# Nanobody swaps against ribonuclease VapC

The target, ribonuclease VapC from an Acidimicrobiia bacterium: MILADTSAWMEYDRGTDSPAHRKLVELIAEGGQNVAVTEPVLMEVLGGANDDQNHQRLYNLLTSLSWLAMNPAADFEGAARINRVCRTSGVAAPGYIVCMIANIAMRTESEILTADQDFHRVAELFPLKFAAMP

The starting nanobody: QVQLVESGGGSVQAGGSLRLSCAASGSISDILAMGWYRQAPGKQRELVAAILDNGSTIYADFVKGRFTISRDNAKNTVYLQMNSLKPEDTAVYYCKAWVSLEGRIPGGEDYWGQGTQVTVSS

Folding the sequences together gives this model.
Amino acid sequence: MILADTSAWMEYDRGTDSPAHRKLVELIAEGGQNVAVTEPVLMEVLGGANDDQNHQRLYNLLTSLSWLAMNPAADFEGAARINRVCRTSGVAAPGYIVCMIANIAMRTESEILTADQDFHRVAELFPLKFAAMP
Amino acid sequence: QVQLVESGGGSVQAGGSLRLSCAASGSISDILAMGWYRQAPGKQRELVAAILDNGSTIYADFVKGRFTISRDNAKNTVYLQMNSLKPEDTAVYYCKAWVSLEGRIPGGEDYWGQGTQVTVSS
């Protein structure tokens, strides 16, 4: 499964013609089951909405895709571990939301689709995999 | 319930043009994407073009440069302008809409039109 993070959705929503934007267009045109969302991604994307109409549009889009449900026990603990290991190993630690999304992707054996370099810092120390982009 | 109504199909000589229309109606929270697919006899249904809710477009390699997809959001209608038509474009053209359905996760559903025939003569 491909898990698209917040940065990929921002590229899509803005229509930037970036690799992440183009990949999301392809996945959605093939069918909404080919890309997934998770609770932390939904929260961050909705938090960036400018008004209630934009919030509702983004909500409808993201909740219509495949869903990788957060596991609170596993994913809060996993995010904490990723952050700590990065910090204590000399890698600039990503924020906790990035760490949680990364933990969800690894736990669900999913590939990350992202425009955020923070995930590549996690991948220096953890077996995080990335979706191919055009 | 969502209904899709295609129009604009017909017969044309090679090199000619047609404009297809597809109007969506019914119980719609949001149209996430609309597009055109085609099926020639003995072949699988294939994507022609799609337009997404953010205005992004995608075209199949075989129609790039000849066809243009557009959308009128006020009318929930998608158009396919088909120029420089070839006999190989002869097929039934189907409209597809990917629609958000309120109260579901995942809440998206695909809807298909009944199709419109396009015939391109040599």

The target site combined helical residues Y12, H21, V25, E26, I28, A29, E30, R57, N60, L61, T63 and S64 with loop residues G31, G32 and L65. All structures and binding outcomes here were computed, and none was measured. Numbering runs sequentially along each chain rather than following an antibody scheme. Every swap was in the nanobody, and each trial was built on, and compared with, the best design so far.

## Trial 1: W98R

In CDR3, W98 lay against target I28, L61, S64 and L65. With arginine there, the design ranked worse and the swap was dropped. No reliable binding arrangement emerged, probably because a flexible, charged side chain is a poor substitute for a broad ring on a mostly nonpolar patch.

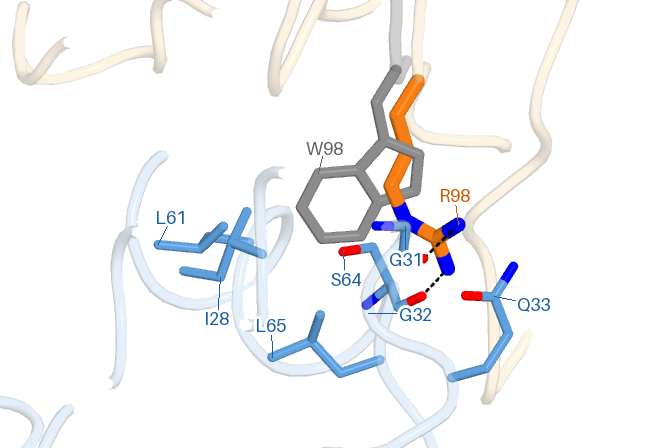
W98R with target I28, G31, G32, Q33, L61, S64 and L65, showing the old side chain in gray, the new one in orange and target residues in blue. Dashes in these pictures mark polar contacts in a single prediction; the text follows the consensus of the predictions, so the two can differ.

## Trial 2: D30R + L52V

D30 in CDR1 touched target N60, while L52 in CDR2 met target Y12, V25 and I28. Predicted affinity was higher, and both swaps were carried forward.

V52 kept the leucine's partners and added target A29. Elsewhere, binder A33 reached target I28, binder K96 hydrogen-bonded to the target E30 backbone, and binder W98 met target G31. The shorter valine may have let the surfaces settle closer. R30 rested against target R57 despite their like charges, and neither swap could be credited alone.

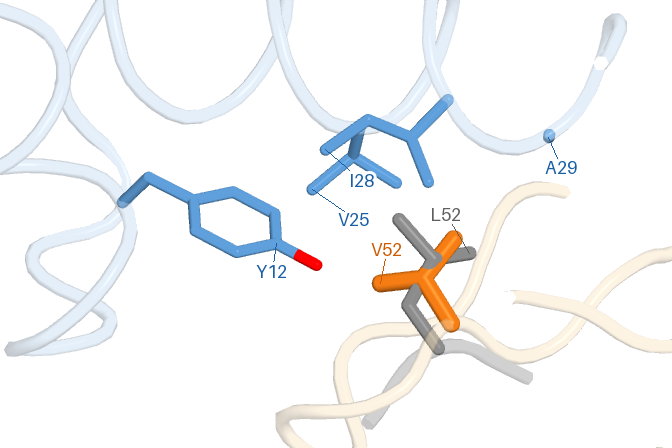
L52V with target Y12, V25, I28 and A29.

## Trial 3: W98R + P106I

W98 now covered target I28, G31, G32, L61, S64 and L65 and hydrogen-bonded to the G31 backbone. P106, also in CDR3, only grazed target T63 and L65. The pair ranked far worse and was discarded. The complex could not be modelled with confidence, and losing the well-connected tryptophan seemed the likelier cause.

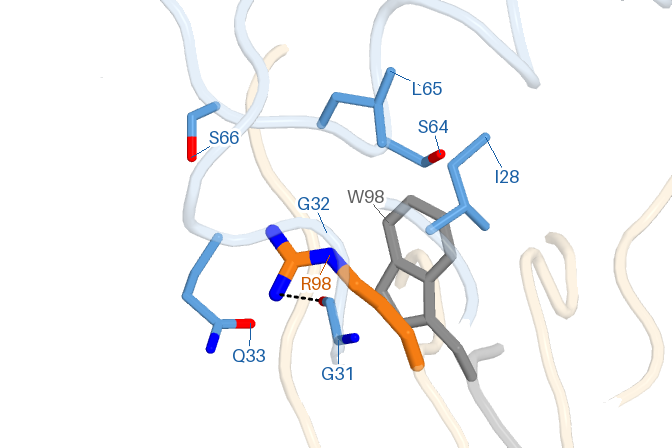
W98R with target I28, G31, G32, Q33, S64, L65 and S66.

## Trial 4: V52I

V52 sat among target Y12, V25, I28 and A29. Isoleucine was computed to be unfavorable, so valine stayed.

I52 no longer reached target A29, and neighboring binder D53 lost its hydrogen bond to target Y12 and its salt bridge to target R57. Binder R30 also left R57, while binder P106 gained target W67. One extra carbon was apparently enough to displace the adjoining polar contacts.

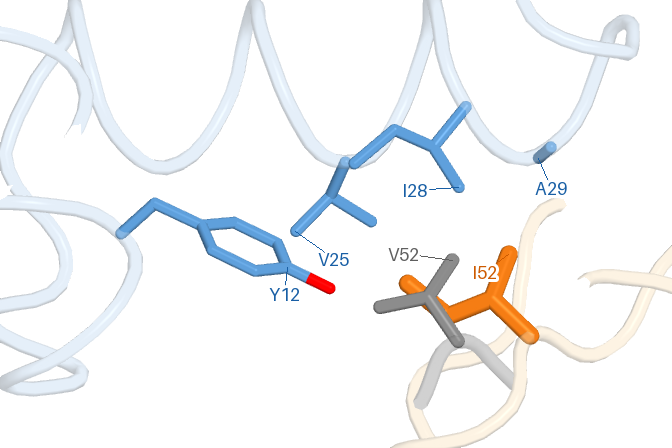
V52I with target Y12, V25, I28 and A29.

## Trial 5: W98R

This swap was made alone, replacing the ring that spanned target I28, G31, G32, L61, S64 and L65. Predicted affinity was much lower, and W98 was retained. The binder's placement was again uncertain. Arginine can donate hydrogen bonds, as the tryptophan did to target G31, so the missing ingredient was probably the flat nonpolar surface.

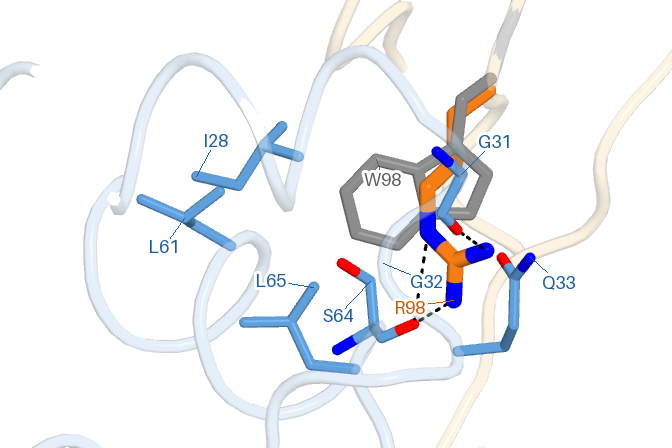
W98R with target I28, G31, G32, Q33, L61, S64 and L65.

## Trial 6: W98R + G108A

The same tryptophan was replaced along with G108, a CDR3 residue in faint contact with target S64. The combination was computed to be strongly unfavorable and was set aside. It gave no dependable model of the complex. Because W98R had done this alone, the result said little about alanine.

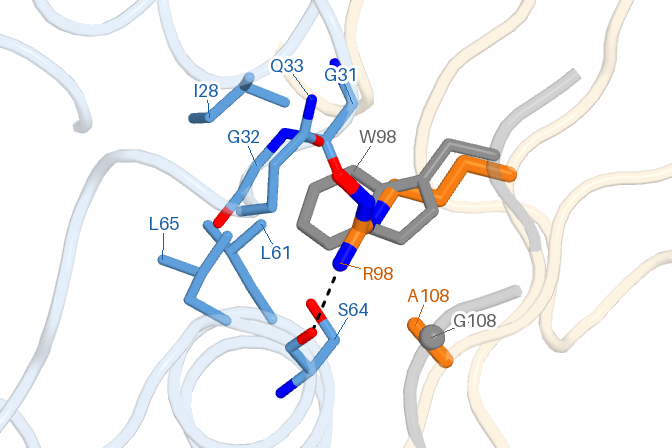
W98R + G108A with target I28, G31, G32, Q33, L61, S64 and L65.

## Trial 7: R30D + G108Y

R30 lay beside target R57, and G108 skimmed target S64. This design ranked far worse, and neither swap was kept. No convincing docked structure was found. Aspartate might have seemed a better partner for R57, but any benefit could have been masked by tyrosine crowding the glycine's place; the effects could not be separated.

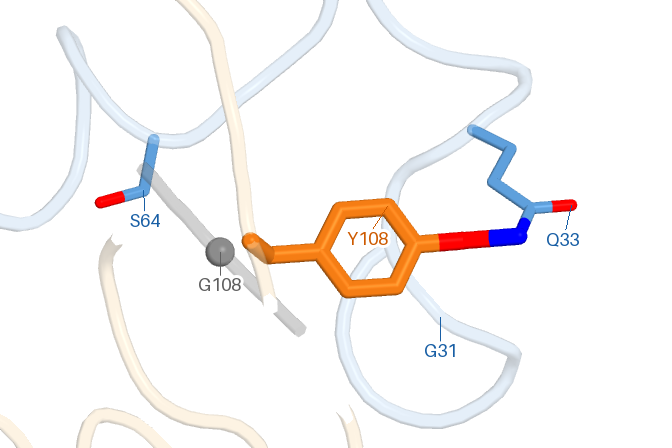
G108Y with target G31, Q33 and S64.

## Trial 8: S100V

S100 in CDR3 had hydrogen-bonded to target S64 at the start, but by now only brushed N60 and S64. Valine raised predicted affinity and joined the best design so far.

V100 made just a slight contact with target S64, so the contacts did not explain the gain. Valine favors extended backbones and may have steadied the loop.

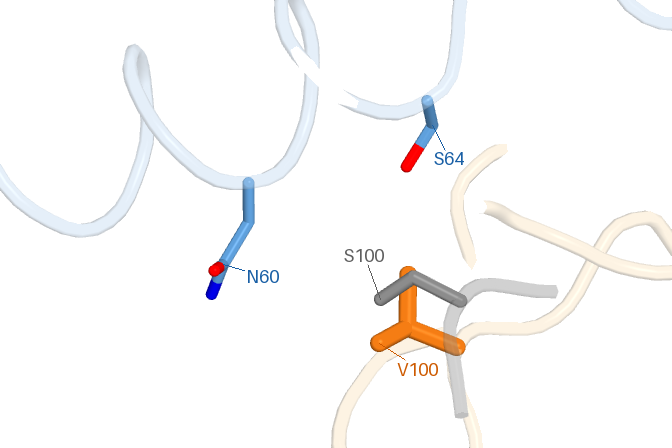
S100V with target N60 and S64.

## Trial 9: L32R + P106H

L32 in CDR1 leaned on target L61, and P106 was at the fringe of target T63. Predicted affinity fell sharply, and the pair was rejected. The modelled complex was too uncertain to yield contacts. Placing a charge against L61, near positive target R57, was a plausible cause, though removing the proline may have contributed.

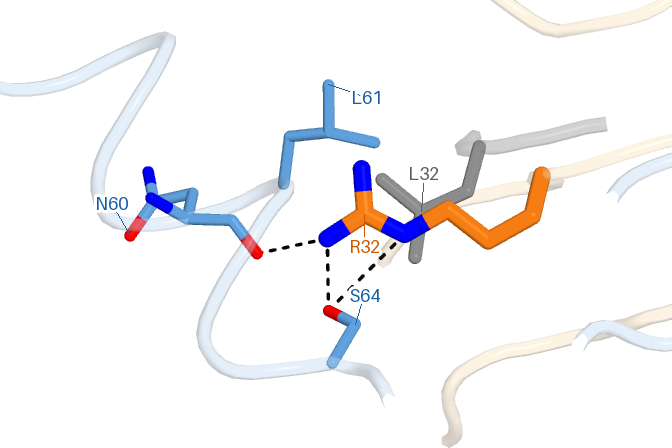
L32R with target N60, L61 and S64.

## Trial 10: V52L + D53S

V52 contacted target Y12, V25, I28 and A29, while D53 hydrogen-bonded to Y12 and formed the salt bridge with target R57. The variant ranked far worse and went no further. It had no well-defined placement on the target. Leucine had been accommodated in the starting design, which cast suspicion on serine, unable to form a salt bridge, but both swaps may have mattered.

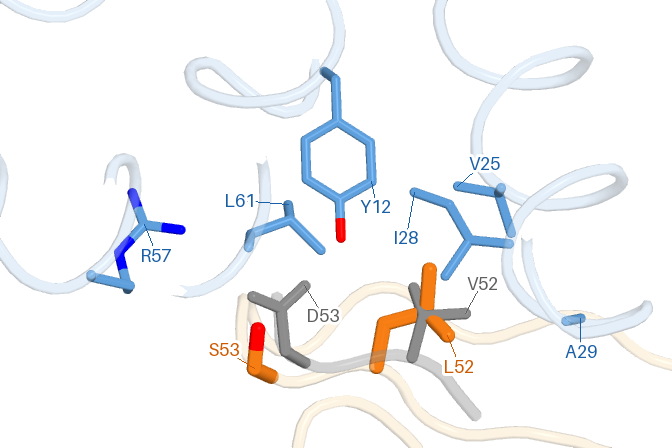
V52L + D53S with target Y12, V25, I28, A29, R57 and L61.

## Trial 11: V52M + T57M

V52 occupied the patch around target Y12, V25, I28 and A29, and binder T57 in CDR2 lightly touched target V25. Together the methionines were computed to be highly unfavorable, and neither was adopted.

M52 kept V25, I28 and A29 but lost Y12, while M57 remained marginal. This was consistent with position 52 preferring a compact side chain, although M57 could have shared the blame.

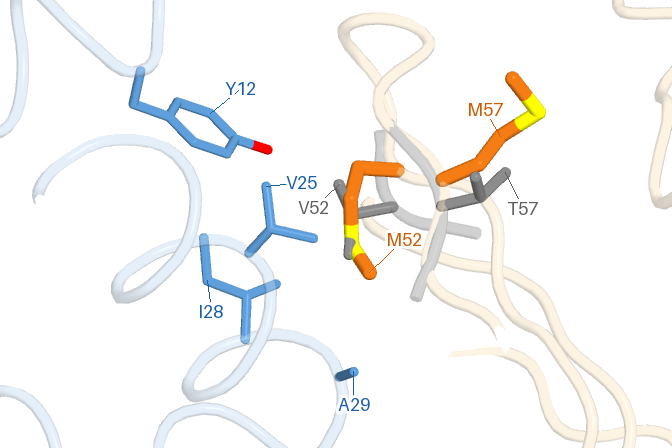
V52M + T57M with target Y12, V25, I28 and A29.

## Trial 12: S56T + I105L

S56 in CDR2 hydrogen-bonded to target H21 and touched V25; I105 in CDR3 just reached target Y59. Much lower predicted affinity ruled the pair out.

T56 kept V25 but lost the H21 bond, and L105 had no lasting contact. Binder L32 left target L61, though binder W98 regained its bond to the target G31 backbone. Threonine's added methyl may have turned the hydroxyl away from H21.

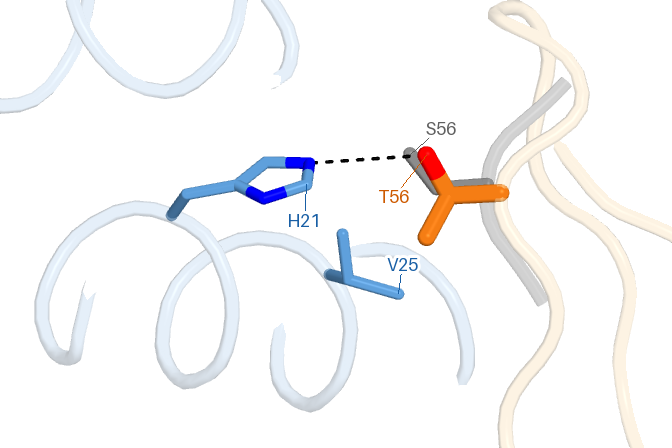
S56T with target H21 and V25.

## Trial 13: L32F + G107L

L32 rested on target L61, and G107 in CDR3 grazed target T63 and S64. The design ranked worse, so both original residues stayed.

F32 spread across target N60, L61 and S64, while L107 only skirted S64 and L65. Binder R30 gained target N60, and binder W98 bonded to the target G31 backbone. These added contacts did not account for the decline; strain from replacing a flexible glycine was one possibility.

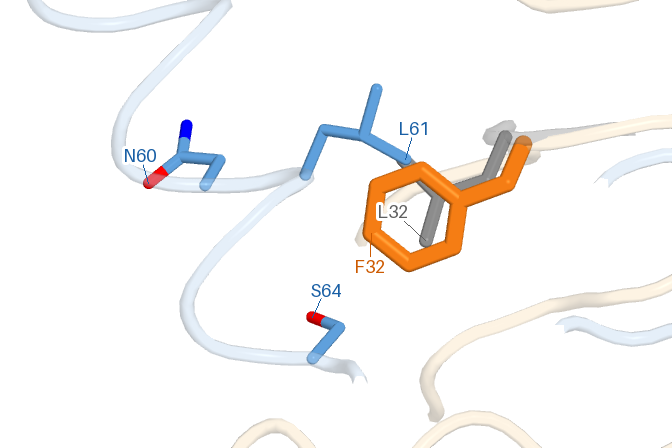
L32F with target N60, L61 and S64.

## Trial 14: I58Y + I105T

I58 in CDR2 lay against target E26, while I105 had only its slight contact with target Y59. Predicted affinity was far higher, making this the best design so far.

Y58 covered both target E26 and A29, and binder framework residue L47 came onto target A29 and E30. T105 made no persistent contact. The tyrosine ring probably extended the packing along this helix, although threonine could have helped by removing exposed nonpolar surface.

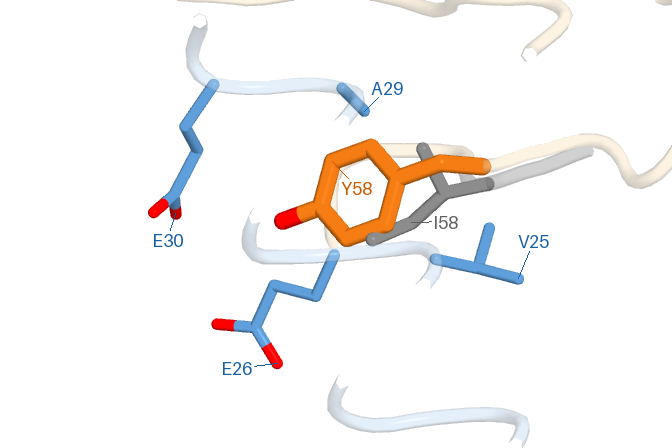
I58Y with target V25, E26, A29 and E30.

## Trial 15: Y58L + G107T

Y58 spanned target E26 and A29, and G107 lay at the edge of target T63 and S64. The swaps were computed to be unfavorable and were dropped.

L58 held only E26, and T107 remained peripheral. Binder L47 lost target A29 and binder L32 lost target L61, while binder R30 moved from target R57 to hydrogen-bond with S64 and the N60 backbone. Like isoleucine, leucine seemed unable to match the ring's reach, though G107T complicated the comparison.

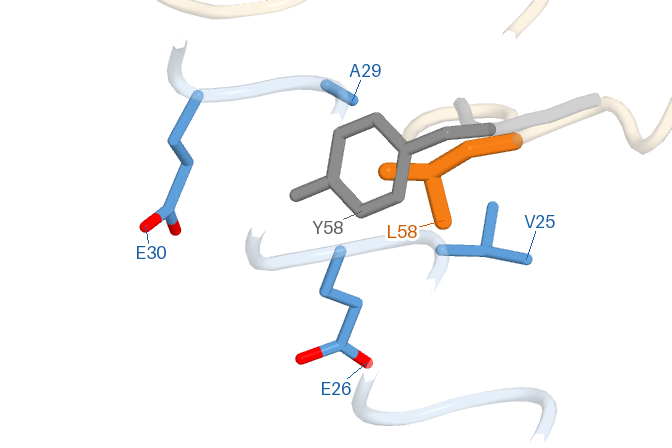
Y58L with target V25, E26, A29 and E30.

## Trial 16: N54Q + S56K

In CDR2, N54 touched target Y12 and hydrogen-bonded to its backbone, while S56 bonded to target H21 and touched V25. Predicted affinity was lower, and the pair was not kept.

Q54 bonded to target R57 instead, and K56 lay along target Y12, H21 and V25 without the H21 bond. Among other shifts, binder V52 lost target V25, binder L47 lost target E30, and binder D110 gained a bond to target Q33. The longer side chains probably disturbed a close fit.

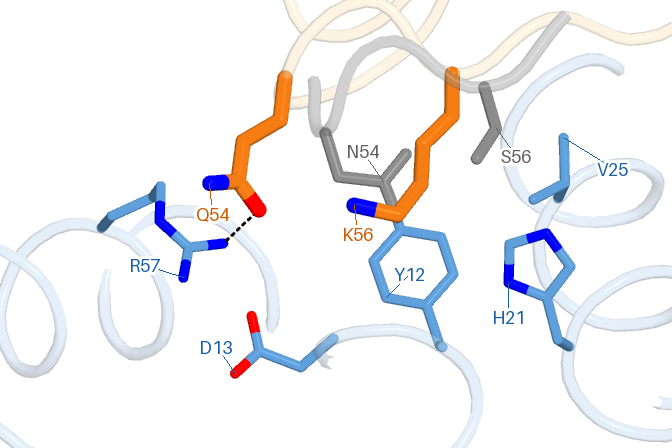
N54Q + S56K with target Y12, D13, H21, V25 and R57.

## Trial 17: R104E + P106I

In CDR3, R104 had no consistent partner, and P106 only brushed target T63. The design ranked about the same, and the swaps were not carried forward. Neither new residue engaged the target steadily, though binder R30 gained a hydrogen bond to target N60. This stretch appeared peripheral enough to tolerate even a charge reversal.

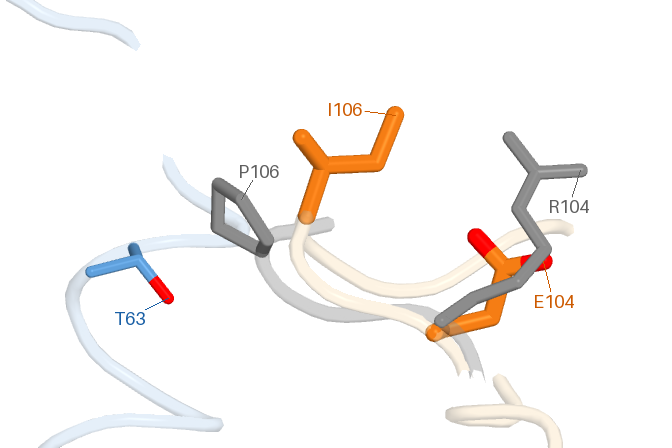
R104E + P106I with target T63.

## Trial 18: A33V + G108A

A33 in CDR1 touched target I28, and the G108 backbone hydrogen-bonded to target S64. Predicted affinity was essentially unchanged, so the best design so far stood.

V33 added target A29, but binder W98 lost target I28, perhaps an even trade. A108 preserved the backbone bond, which requires no particular side chain.

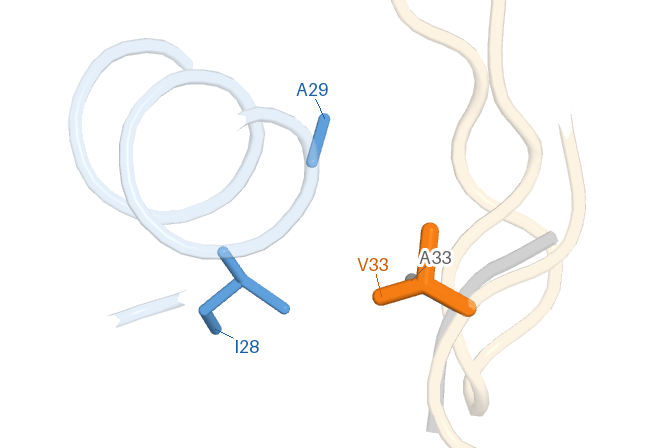
A33V with target I28 and A29.

## The final design

The best design overall came from trial 14 and carried D30R + L52V + I58Y + S100V + I105T. It ranked far better than the start, with a confidently predicted interface.

Its sequence: QVQLVESGGGSVQAGGSLRLSCAASGSISRILAMGWYRQAPGKQRELVAAIVDNGSTYYADFVKGRFTISRDNAKNTVYLQMNSLKPEDTAVYYCKAWVVLEGRTPGGEDYWGQGTQVTVSS

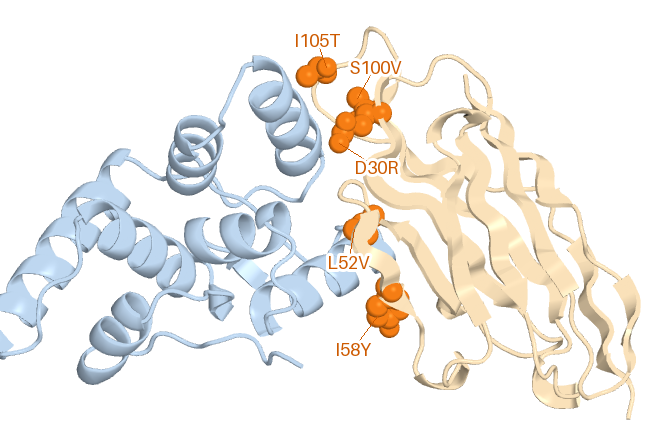
The whole final complex, with the target in pale blue, the binder in pale orange and side chains that differ from the start as orange spheres.

## What this target wants

The predictions favored a nonpolar core: tryptophan at binder position 98 over target I28, G31, G32, S64 and L65, and compact valine at 52 against target Y12, V25, I28 and A29. Tyrosine at binder 58 appeared to extend that core along target E26 and A29, supported by binder L47, while binder L32 covered target L61.

Around it, they favored short polar side chains, although these were only tested in paired swaps: binder D53 for target Y12 and R57, binder N54 for the Y12 backbone, and binder S56 for target H21. Valine was preferred to serine at binder 100 for unclear reasons, and the separate value of binder R30 and T105 remained unknown.

The clearest swaps to avoid were W98R and V52I. Paired trials also argued against arginine at binder 32, replacing G107, and a large ring at 108, whereas 33, 104 and 106 showed some tolerance. Extra contacts alone did not ensure higher predicted affinity; the favored designs extended the packing while keeping the CDR2 hydrogen bonds and salt bridge intact.